Computed mutations in a nanobody against a bacterial phosphodiesterase

The target is 2',3'-cyclic-nucleotide 2'-phosphodiesterase from Bacilli, and the binder is a nanobody; each chain is numbered sequentially.

Target sequence: MNVLFIGDVTGKSGLQYVKEVLPKLLATHDVDLVIANAENSAWNGRGITSASVEFLYDCGVEIVTLGNHVWDQKEAQELIAHDDRIVRPANLPVGVPGRGYTVCSVGKHRFAVVSLIGRTFMGLSDCPFRALDRIVDELGHDVKHIFVDFHGEATSEKIAFGFYADGKVSAVVGTHTHVQTADERILPKKTAYLTDVGMTGPKDGVLGMKRDVVIQRFLDQMPAKYEVADGARQFSAVFITLRDDGMASSIERMYITE

Starting nanobody, the first reference: QVQLVESGGGLVQAGGSLKVSCAASGRSFSRLNMAWFRQAPGKEREFVSGITNDGSTYYADSVKGRFTISRDNTKNTVSLQMDSLKPEDTAVYYCAATLTELGPFSSARRFHYWGQGTQVTVSS

In silico complex, binder last:
């Protein structure tokens, strides 16, 4: 079973590059499930819209995960509440719209996609480590394939979570920082791990945003309105092969640029 | 990226039988949970029957014992055999699909792919 996960799709530029790259990957790789982090996919790079999510579905993305920008667009609550292909962090407060995981079928197997958000240098949420344990218990023994998007800032929290989840889930991939890490591996108990998948979108920006505005803010510490950068684009993804028992056999980091 | 096309609608007398079919194209047919919905003029779209990817079947109370849903994963089709048809079965019949797990009977909003519909008319 082969899973392709696309990191933080950013703005209209990122969406368009998914449209260009993903069909080529599907033609050259035997992909069974396509997942994307879409929390920056709104055209302004903040949150999701119906248009941005439908664009991803039309490209071949099947499940989307979110992060800390989950509520940034006015239409997000209704969209998340009513589309079970959209997975928001499971460890947000009780009562928020949507679900923290969804289950689909891949071949003869039940496959869970889970979103979790880290807490270190981020907003308030429930413990993601204990939320994972609750989710694994709720899924039961019949769901052997469990894929986790861990949306986190601190690498220490992401790595600690990876080892905590080792042998409990099929894969843990990190998102949020927009910088792809080169630490892809199979953990000792056979969970696939990568600290951060990186961002899909503008390459010649600061985490996808226009350089001049971001640089000026660091120089003068004055409030600034960030905009999605123009120009060359990057595609950040990970390709993971899972066994029938739900454990990972390989992980391949993908970084495609213009 | 899933396209659904219904066929087999038409005019039939009350007490007659009709079979509607839904052909799916695109990847992942064997992963789809499939359903039939119907909409009569001036009414809301209502659930008729569903079939999961593993072959479990569900029926609305109004059609139990008269309608039979089936799937053929080799032909990428879902069919609805409709027997003992009544004038109140007159509607546009829509094929619908989702990749996510189909729980107990679901509302139309849980299905993400829809066909264009096929007209079934039952004359008295």
């Amino acid at each position: 079973m082969n899973v392709l996960f696309i990191g933080d799709v950013t703005g209209k530029s990122g969406l368009q590059y998914v449209k260009e790259v993903l069909p080529k990957l599907l033609a050259t790789h035997d992909v069974d499930l396509v997942i994307a982090n879409a929390e920056n996919s709104a055209w302004n790079g903040r949150g999701i819209t119906s248009a941005s999510v439908e664009f991803l579905y039309d490209c071949g993305v099947e499940i989307v995960t979110l992060g800390n920008h989950v509520w940034d667009q006015k239409e997000a609550q209704e969209l998340i509440a009513h589309d079970d292909r959209i997975v928001r962090p499971a460890n947000l407060p009780v009562g928020v719209p949507g679900r923290g995981y969804t289950v689909c079928s891949v071949g003869k197997h039940r496959f869970a996609v889970v979103s979790l958000i880290g807490r270190t240098f981020m907003g308030l949420s429930d413990c993601p480590f204990r939320a994972l344990d609750r989710i694994v218990d709720e899924l039961g023994h019949d769901v052997k394939h469990i894929f986790v998007d861990f949306h986190g800032e601190a690498t220490s929290e992401k790595i600690a979570f990876g080892f905590y989840a080792d042998g409990k889930v099929s894969a843990v991939v990190g998102t949020h920082t927009h910088v792809q890490t080169a630490d892809e591996r199979i953990l000792p108990k056979k969970t696939a791990y990568l600290t951060d998948v990186g961002m899909t979108g503008p390459k010649d920006g600061v985490l996808g945003m226009k350089r001049d505005v971001v640089i000026q803010r660091f120089l003068d510490q004055m409030p600034a309105k960030y905009e999605v950068a123009d120009g060359a684009r990057q595609f950040s993804a990970v390709f993971i092969t899972l066994r029938d028992d739900g454990m990972a056999s390989s992980i391949e980091r993908m970084y495609i640029t213009e | 990226q899933v396209q659904l096309v219904e066929s087999g609608g038409g005019l039939v007398q009350a007490g007659g039988s009709l079979k509607v079919s839904c052909a799916a194209s695109g990847r992942s047919f064997s992963r789809l949970n499939m359903a039939w919905f119907r909409q009569a003029p001036g009414k809301e779209r209502e659930f008729v029957s569903g079939i999961t990817n593993d072959g479990s079947t569900y029926y609305a109370d109004s059609v139990k014992g008269r309608f039979t849903i089936s799937r053929d994963n080799t032909k990428n089709t879902v069919s609805l055999q409709m027997d003992s048809l009544k004038p109140e079965d007159t509607a546009v019949y829509y094929c619908a699909a989702t990749l996510t797990e189909l729980g107990p009977f679901s509302s139309a909003r849980r299905f993400h792919y829809w066909g264009q519909g096929t007209q079934v008319t039952v004359s008295s």

The structures here are computer models, and "better" or "worse" reflects predicted interface scores, not measured affinities.

Mutant 1. The mutation was threonine 100 to proline, in CDR3 of the binder. Predicted affinity was far lower, so the starting design stayed the reference. In the reference, Thr100 hydrogen-bonded to the target's Asp84 and packed against it. With Pro100 the model gave no reliable placement for this residue, so there were no new contacts to compare. One likely factor is that proline lacks the hydroxyl group with which threonine can hydrogen-bond.

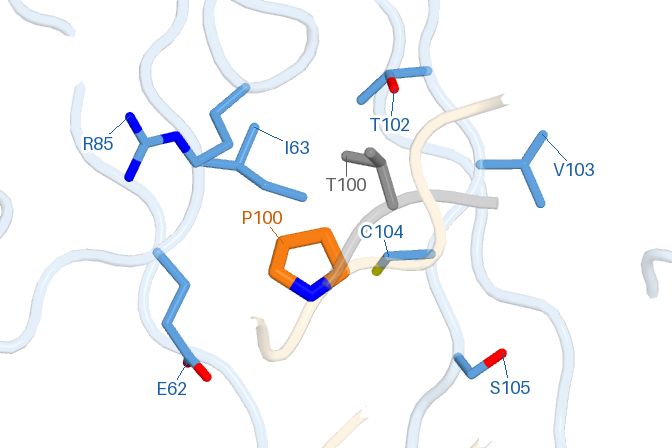
Threonine 100 to proline, near target residues Arg85, Thr102 and Val103, with the old side chain in gray, the new one in orange and the target in blue. Only one of the repeated predictions is pictured each time, with dashes for its possible hydrogen bonds; the description keeps to bonds found in a majority of the models.

Mutant 2. Three mutations were made together: arginine 31 to tyrosine in CDR1, asparagine 53 to serine in CDR2 and leucine 99 to tyrosine in CDR3. The mutant was predicted to bind far worse, and the reference was kept. Arg31 had formed a salt bridge with the target's Glu62 and hydrogen bonds to the backbone of Asp32 and Ser105. Asn53 had hydrogen-bonded to Ser105, and Leu99 had packed on Glu62. None of the three replacements was placed reliably. Tyrosine cannot replace arginine's positive charge, which may have contributed, but the result cannot be divided among the three mutations.

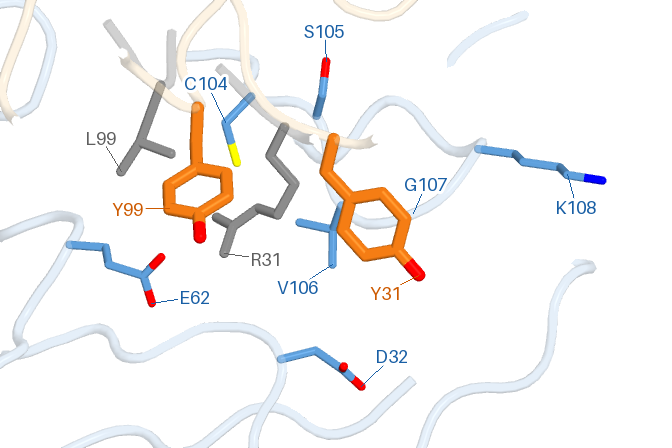
Arginine 31 to tyrosine and leucine 99 to tyrosine, near target residues Asp32, Glu62, Ser105 and Val106.

Mutant 3. Position 100 was changed again, this time threonine 100 to isoleucine. The mutation was predicted to boost binding, and this mutant became the new reference. The hydrogen bond from Thr100 to the target's Asp84 was gone, but Ile100 still packed on Asp84 and now reached Arg85 as well. The larger, nonpolar side chain probably gained more from this broader packing than was lost with the single hydrogen bond.

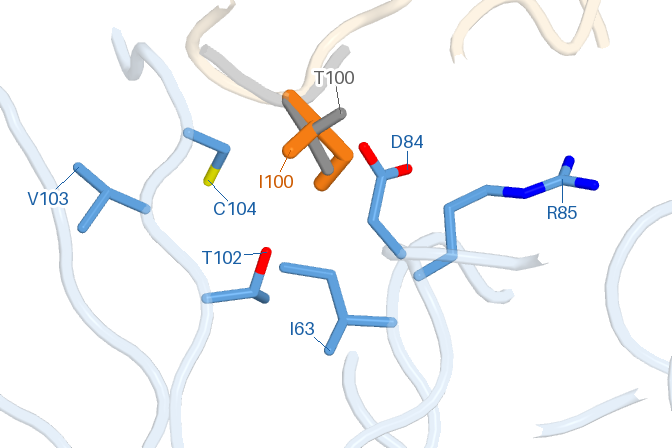
Threonine 100 to isoleucine, near target residues Asp84, Arg85 and Thr102.

Mutant 4. The new reference received arginine 31 to lysine in CDR1, with isoleucine 100 to valine and tyrosine 113 to leucine in CDR3. This combination was inferior by the score and was not carried forward. Lys31 kept the salt bridge with the target's Glu62 and the hydrogen bond to the Asp32 backbone, but not the one to the Ser105 backbone. Val100 still packed on Asp84 and Arg85, and also touched Thr102. Residue 113 lay only at the edge of Arg85 before and after. Elsewhere, Leu99 lost its backbone pairing with Ser105, and Arg109 lost its contacts with His82. Those losses may explain the drop, though no single mutation can be blamed.

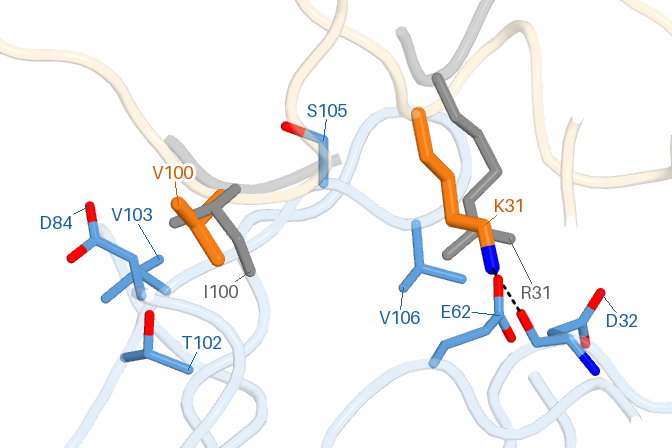
Arginine 31 to lysine and isoleucine 100 to valine, near target residues Asp32, Glu62, Asp84 and Ser105.

Mutant 5. Histidine 112 to tyrosine, in CDR3, was tested alone. Predicted affinity was essentially unchanged, and the reference stayed as it was. His112 had hydrogen-bonded to the target's Asp84 and Arg85 and packed on Arg85. Tyr112 kept the packing on Arg85, added packing on Asp83 and hydrogen-bonded to the backbone of Asp84. Both side chains are aromatic and able to hydrogen-bond, so one set of contacts probably made up for the other.

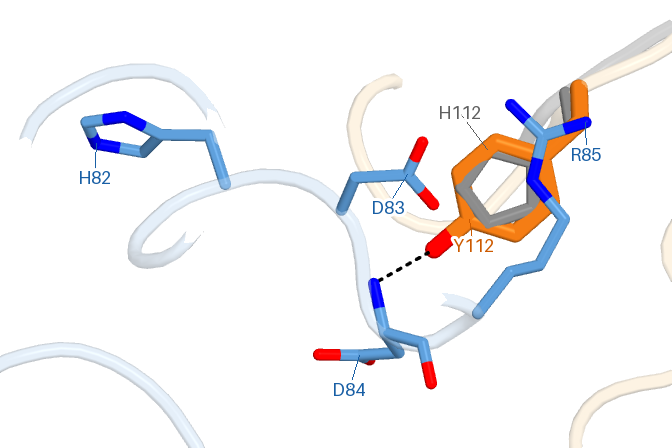
Histidine 112 to tyrosine, near target residues Asp83, Asp84 and Arg85.

Mutant 6. The mutation was arginine 31 to asparagine, in CDR1. The mutant was superior by the score and became the reference. It gave up the salt bridge with the target's Glu62 and the hydrogen bond to the Ser105 backbone. Asn31 kept its hydrogen bond to the backbone of Asp32, gained one to the backbone of Gly107 and packed on Val106. Nearby, Asn53 also began to pack on Ser105. A short, uncharged polar side chain appears to suit this stretch of exposed backbone better than a long charged one.

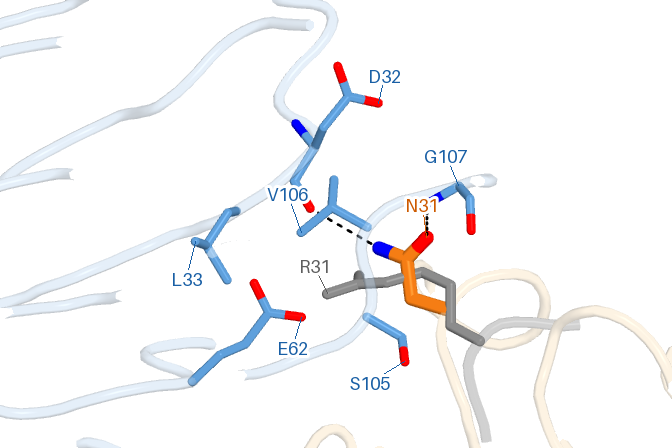
Arginine 31 to asparagine, near target residues Asp32, Ser105, Val106 and Gly107.

Mutant 7. Asparagine 31 to serine and asparagine 33 to glutamine, both in CDR1, were combined with tyrosine 113 to phenylalanine in CDR3. The prediction was a near tie, and the reference was retained. Ser31 kept only the hydrogen bond to the target's Gly107 backbone, losing the one to Asp32 and the packing on Val106. Gln33, longer than asparagine, hydrogen-bonded to Ser105, which Asn33 had only grazed. Phe113 made no lasting contact. Glu101 gained contacts with Cys104 and Ser105, while Arg27 lost its hydrogen bond to the Val31 backbone and Asn53 its packing on Ser105. Gains and losses seem to have balanced.

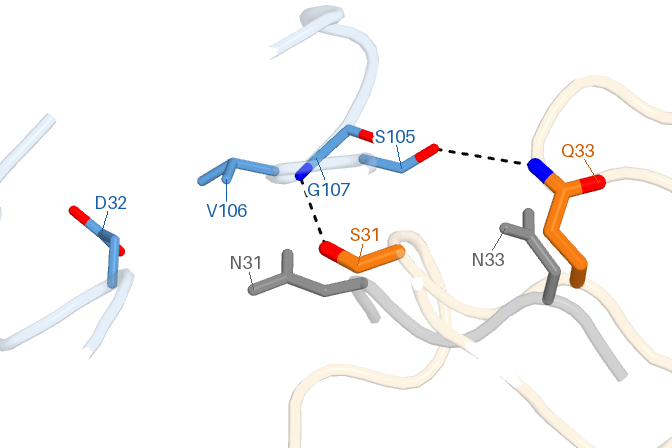
Asparagine 31 to serine and asparagine 33 to glutamine, near target residues Asp32, Ser105 and Gly107.

Mutant 8. Glutamate 101 to leucine, in CDR3, was made alone. It left predicted binding about level, so the reference did not change. Glu101 had paired backbone to backbone with the target's Val103, packed on Val103 and Arg110, and formed a salt bridge with Arg110. Leu101 kept the pairing and the packing, and extended the packing to Cys104 and Ser105, but had no charge to offer Arg110. Other losses included the hydrogen bonds from Asn53 to Ser105 and from His112 to Asp84. Wider nonpolar packing may have offset the missing charge pair.

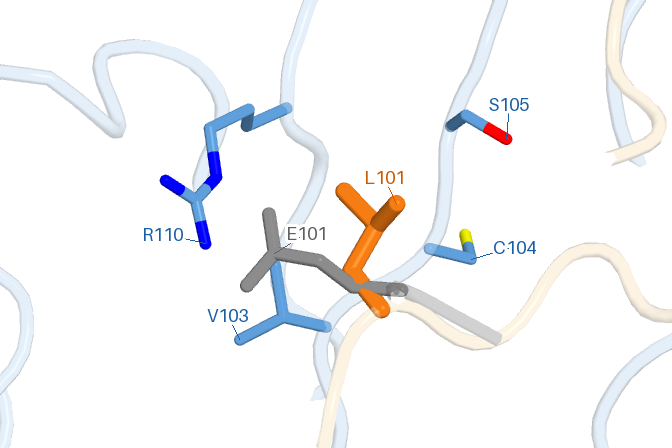
Glutamate 101 to leucine, near target residues Val103, Cys104, Ser105 and Arg110.

Mutant 9. Isoleucine 100 to leucine was the only mutation. It was predicted to diminish binding, and the reference was kept. Leu100 packed on the target's Asp84 but no longer on Arg85. Farther away, Asn53 lost its contacts with Ser105, and His112 its hydrogen bond to Asp84. The two side chains are equally nonpolar and have the same number of atoms, so the difference probably lies in shape.

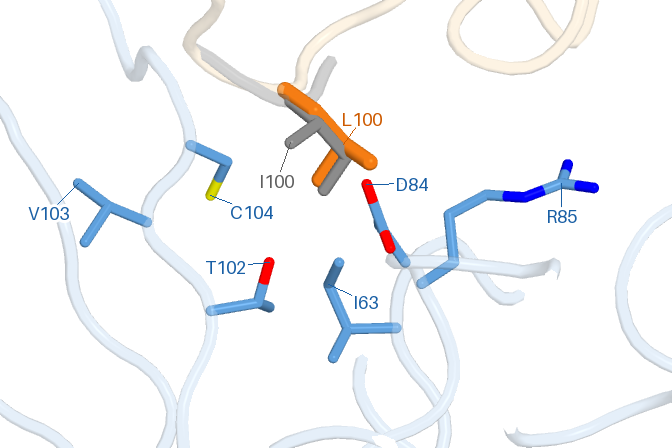
Isoleucine 100 to leucine, near target residues Asp84, Arg85 and Thr102.

Mutant 10. Here isoleucine 100 to glutamine was tested alone. The mutant was predicted to bind worse, and it was set aside. Gln100 packed on the target's Asp84 and hydrogen-bonded to that residue's backbone and to Thr102, but the packing on Arg85 disappeared. Asn53 lost its contacts with Ser105, and Glu101 its backbone pairing with Val103. New polar contacts apparently did not repay the loss of nonpolar packing and of contacts elsewhere.

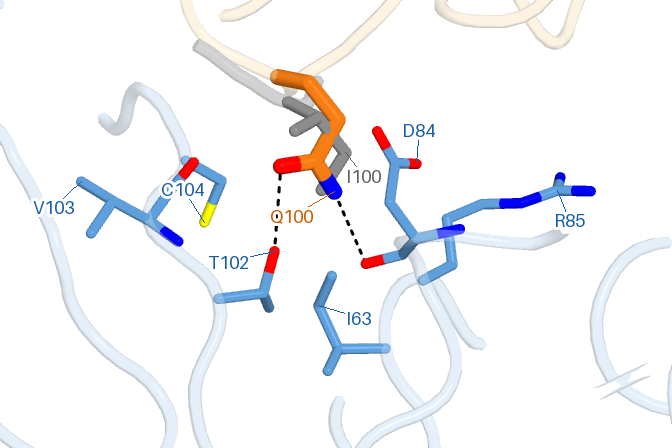
Isoleucine 100 to glutamine, near target residues Asp84, Arg85 and Thr102.

Mutant 11. Serine 28 to alanine in CDR1 was joined by leucine 99 to glutamine and isoleucine 100 to leucine in CDR3. Predicted affinity was far lower, and the reference stood. Ser28 had only brushed the target's Glu62, and Ala28 lost even that. Gln99 hydrogen-bonded to Glu62 and kept the backbone pairing with Ser105, but no longer packed on Cys104. Leu100 packed on Asp84, Arg85 and Thr102. Asn53 and His112 lost contacts as they had in mutant 9. These changes do not fully explain so large a drop.

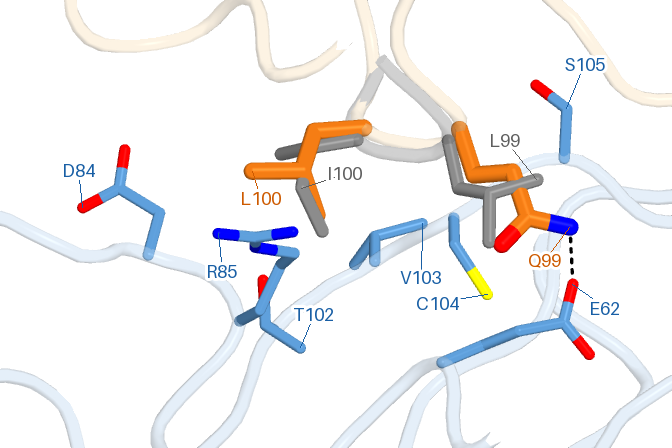
Isoleucine 100 to leucine and leucine 99 to glutamine, near target residues Glu62, Asp84, Arg85 and Cys104.

Mutant 12. The mutations were asparagine 31 to lysine in CDR1, asparagine 53 to tyrosine in CDR2 and isoleucine 100 to glutamine in CDR3. The combination was inferior by a wide margin, so the reference remained. In the reference, Asn31 and Asn53 both hydrogen-bonded to the backbone of the target's Gly107, and Ile100 packed on Asp84 and Arg85. None of the new residues was placed reliably. Two compact asparagines had become larger side chains, which may have been hard to fit, but the three effects cannot be separated.

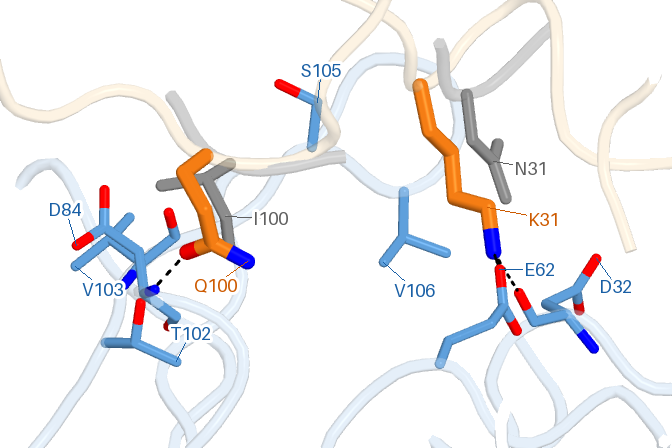
Asparagine 31 to lysine and isoleucine 100 to glutamine, near target residues Asp32, Asp84, Thr102 and Ser105.

Mutant 13. Three CDR3 mutations were combined: leucine 99 to isoleucine, glutamate 101 to leucine and histidine 112 to tyrosine. The mutant was predicted to bind better and became the reference. Ile99 kept its packing on the target's Cys104 and its backbone pairing with Ser105, but left Glu62. Leu101 exchanged the salt bridge with Arg110 for packing across Val103, Cys104, Ser105 and Arg110. Tyr112 packed on Asp83 and Arg85. Leu102 gained packing on Thr102 and Val103, while Asn53 lost its contacts with Ser105. The broader nonpolar packing probably helped. Glutamate 101 to leucine and histidine 112 to tyrosine had each been neutral alone, in earlier references, and leucine 99 to isoleucine was never tested alone, so the gain belongs to the set.

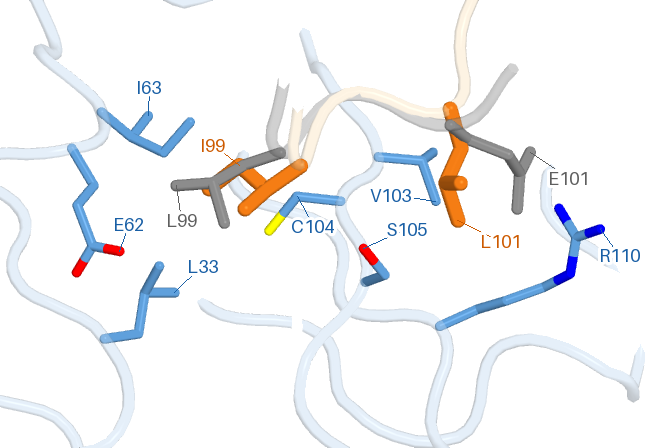
Leucine 99 to isoleucine and glutamate 101 to leucine, near target residues Val103, Cys104, Ser105 and Arg110.

Mutant 14. Asparagine 31 to tyrosine, in CDR1, was made alone. It was predicted to diminish binding, and the reference was unchanged. Asn31 had hydrogen-bonded to the backbone of the target's Asp32 and Gly107 and packed on Ser105 and Val106. Tyr31 hydrogen-bonded to Asp32 and packed on Asp32, Val106 and Gly107, but the side-chain hydrogen bond to the Gly107 backbone was lost. Arg27 also stopped packing on Leu26. The bulky aromatic ring probably replaced asparagine's compact polar fit poorly.

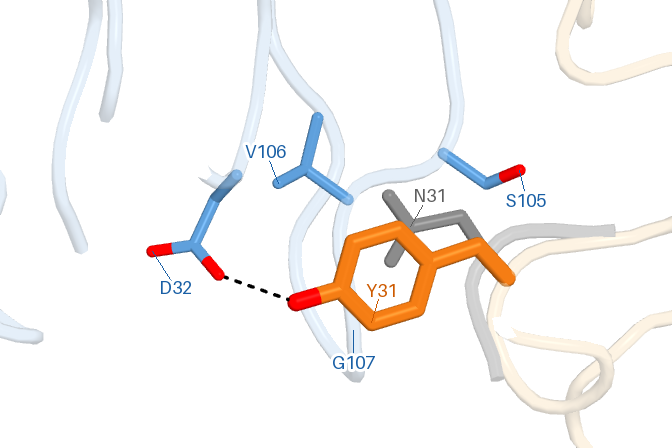
Asparagine 31 to tyrosine, near target residues Asp32, Ser105, Val106 and Gly107.

The best design overall was mutant 13, predicted to bind far better than the starting nanobody. It carries asparagine 31, isoleucine 99, isoleucine 100, leucine 101 and tyrosine 112.

Final nanobody: QVQLVESGGGLVQAGGSLKVSCAASGRSFSNLNMAWFRQAPGKEREFVSGITNDGSTYYADSVKGRFTISRDNTKNTVSLQMDSLKPEDTAVYYCAATIILLGPFSSARRFYYWGQGTQVTVSS

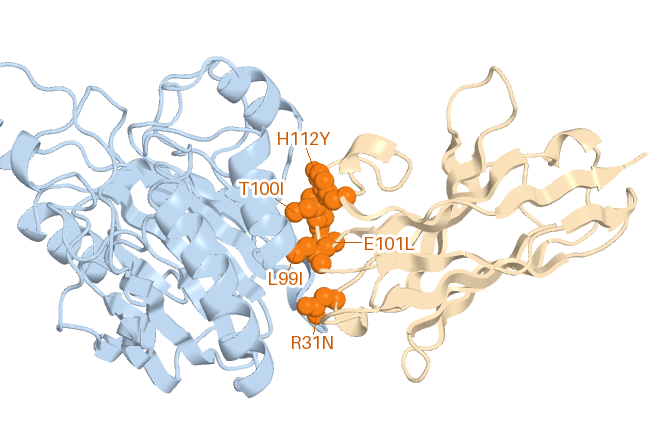
The whole final complex, with the target in pale blue, the binder in pale orange and the side chains that differ from the start as orange spheres.

What this target wants from a binder

The predictions favor a nonpolar CDR3 centered on the target strand from Thr102 to Ser105. Position 100 gives the clearest lesson: isoleucine outscored threonine, leucine and glutamine in single mutations, and proline did badly. Valine was tried only in a losing combination, so its own effect is unknown. Leucine at 101 and isoleucine at 99 belong to the best design, but their separate contributions are unsettled. Tyrosine at 112 was as good as histidine when tested alone.

In CDR1, position 31 favors a small, neutral, polar side chain beside the backbone of Asp32 and Gly107. Asparagine outscored arginine and tyrosine directly; serine held level within a combination, and lysine appeared only in combinations that lost. Arg27 supplies positive charge for Glu62 in the final model, and Arg109 does so for Asp84, although neither position was mutated.

The predictions also advise caution at position 53, where serine and tyrosine appeared only in combinations that did badly, and against judging a mutation by its new hydrogen bonds alone. Glutamine 100 gained two and still scored worse.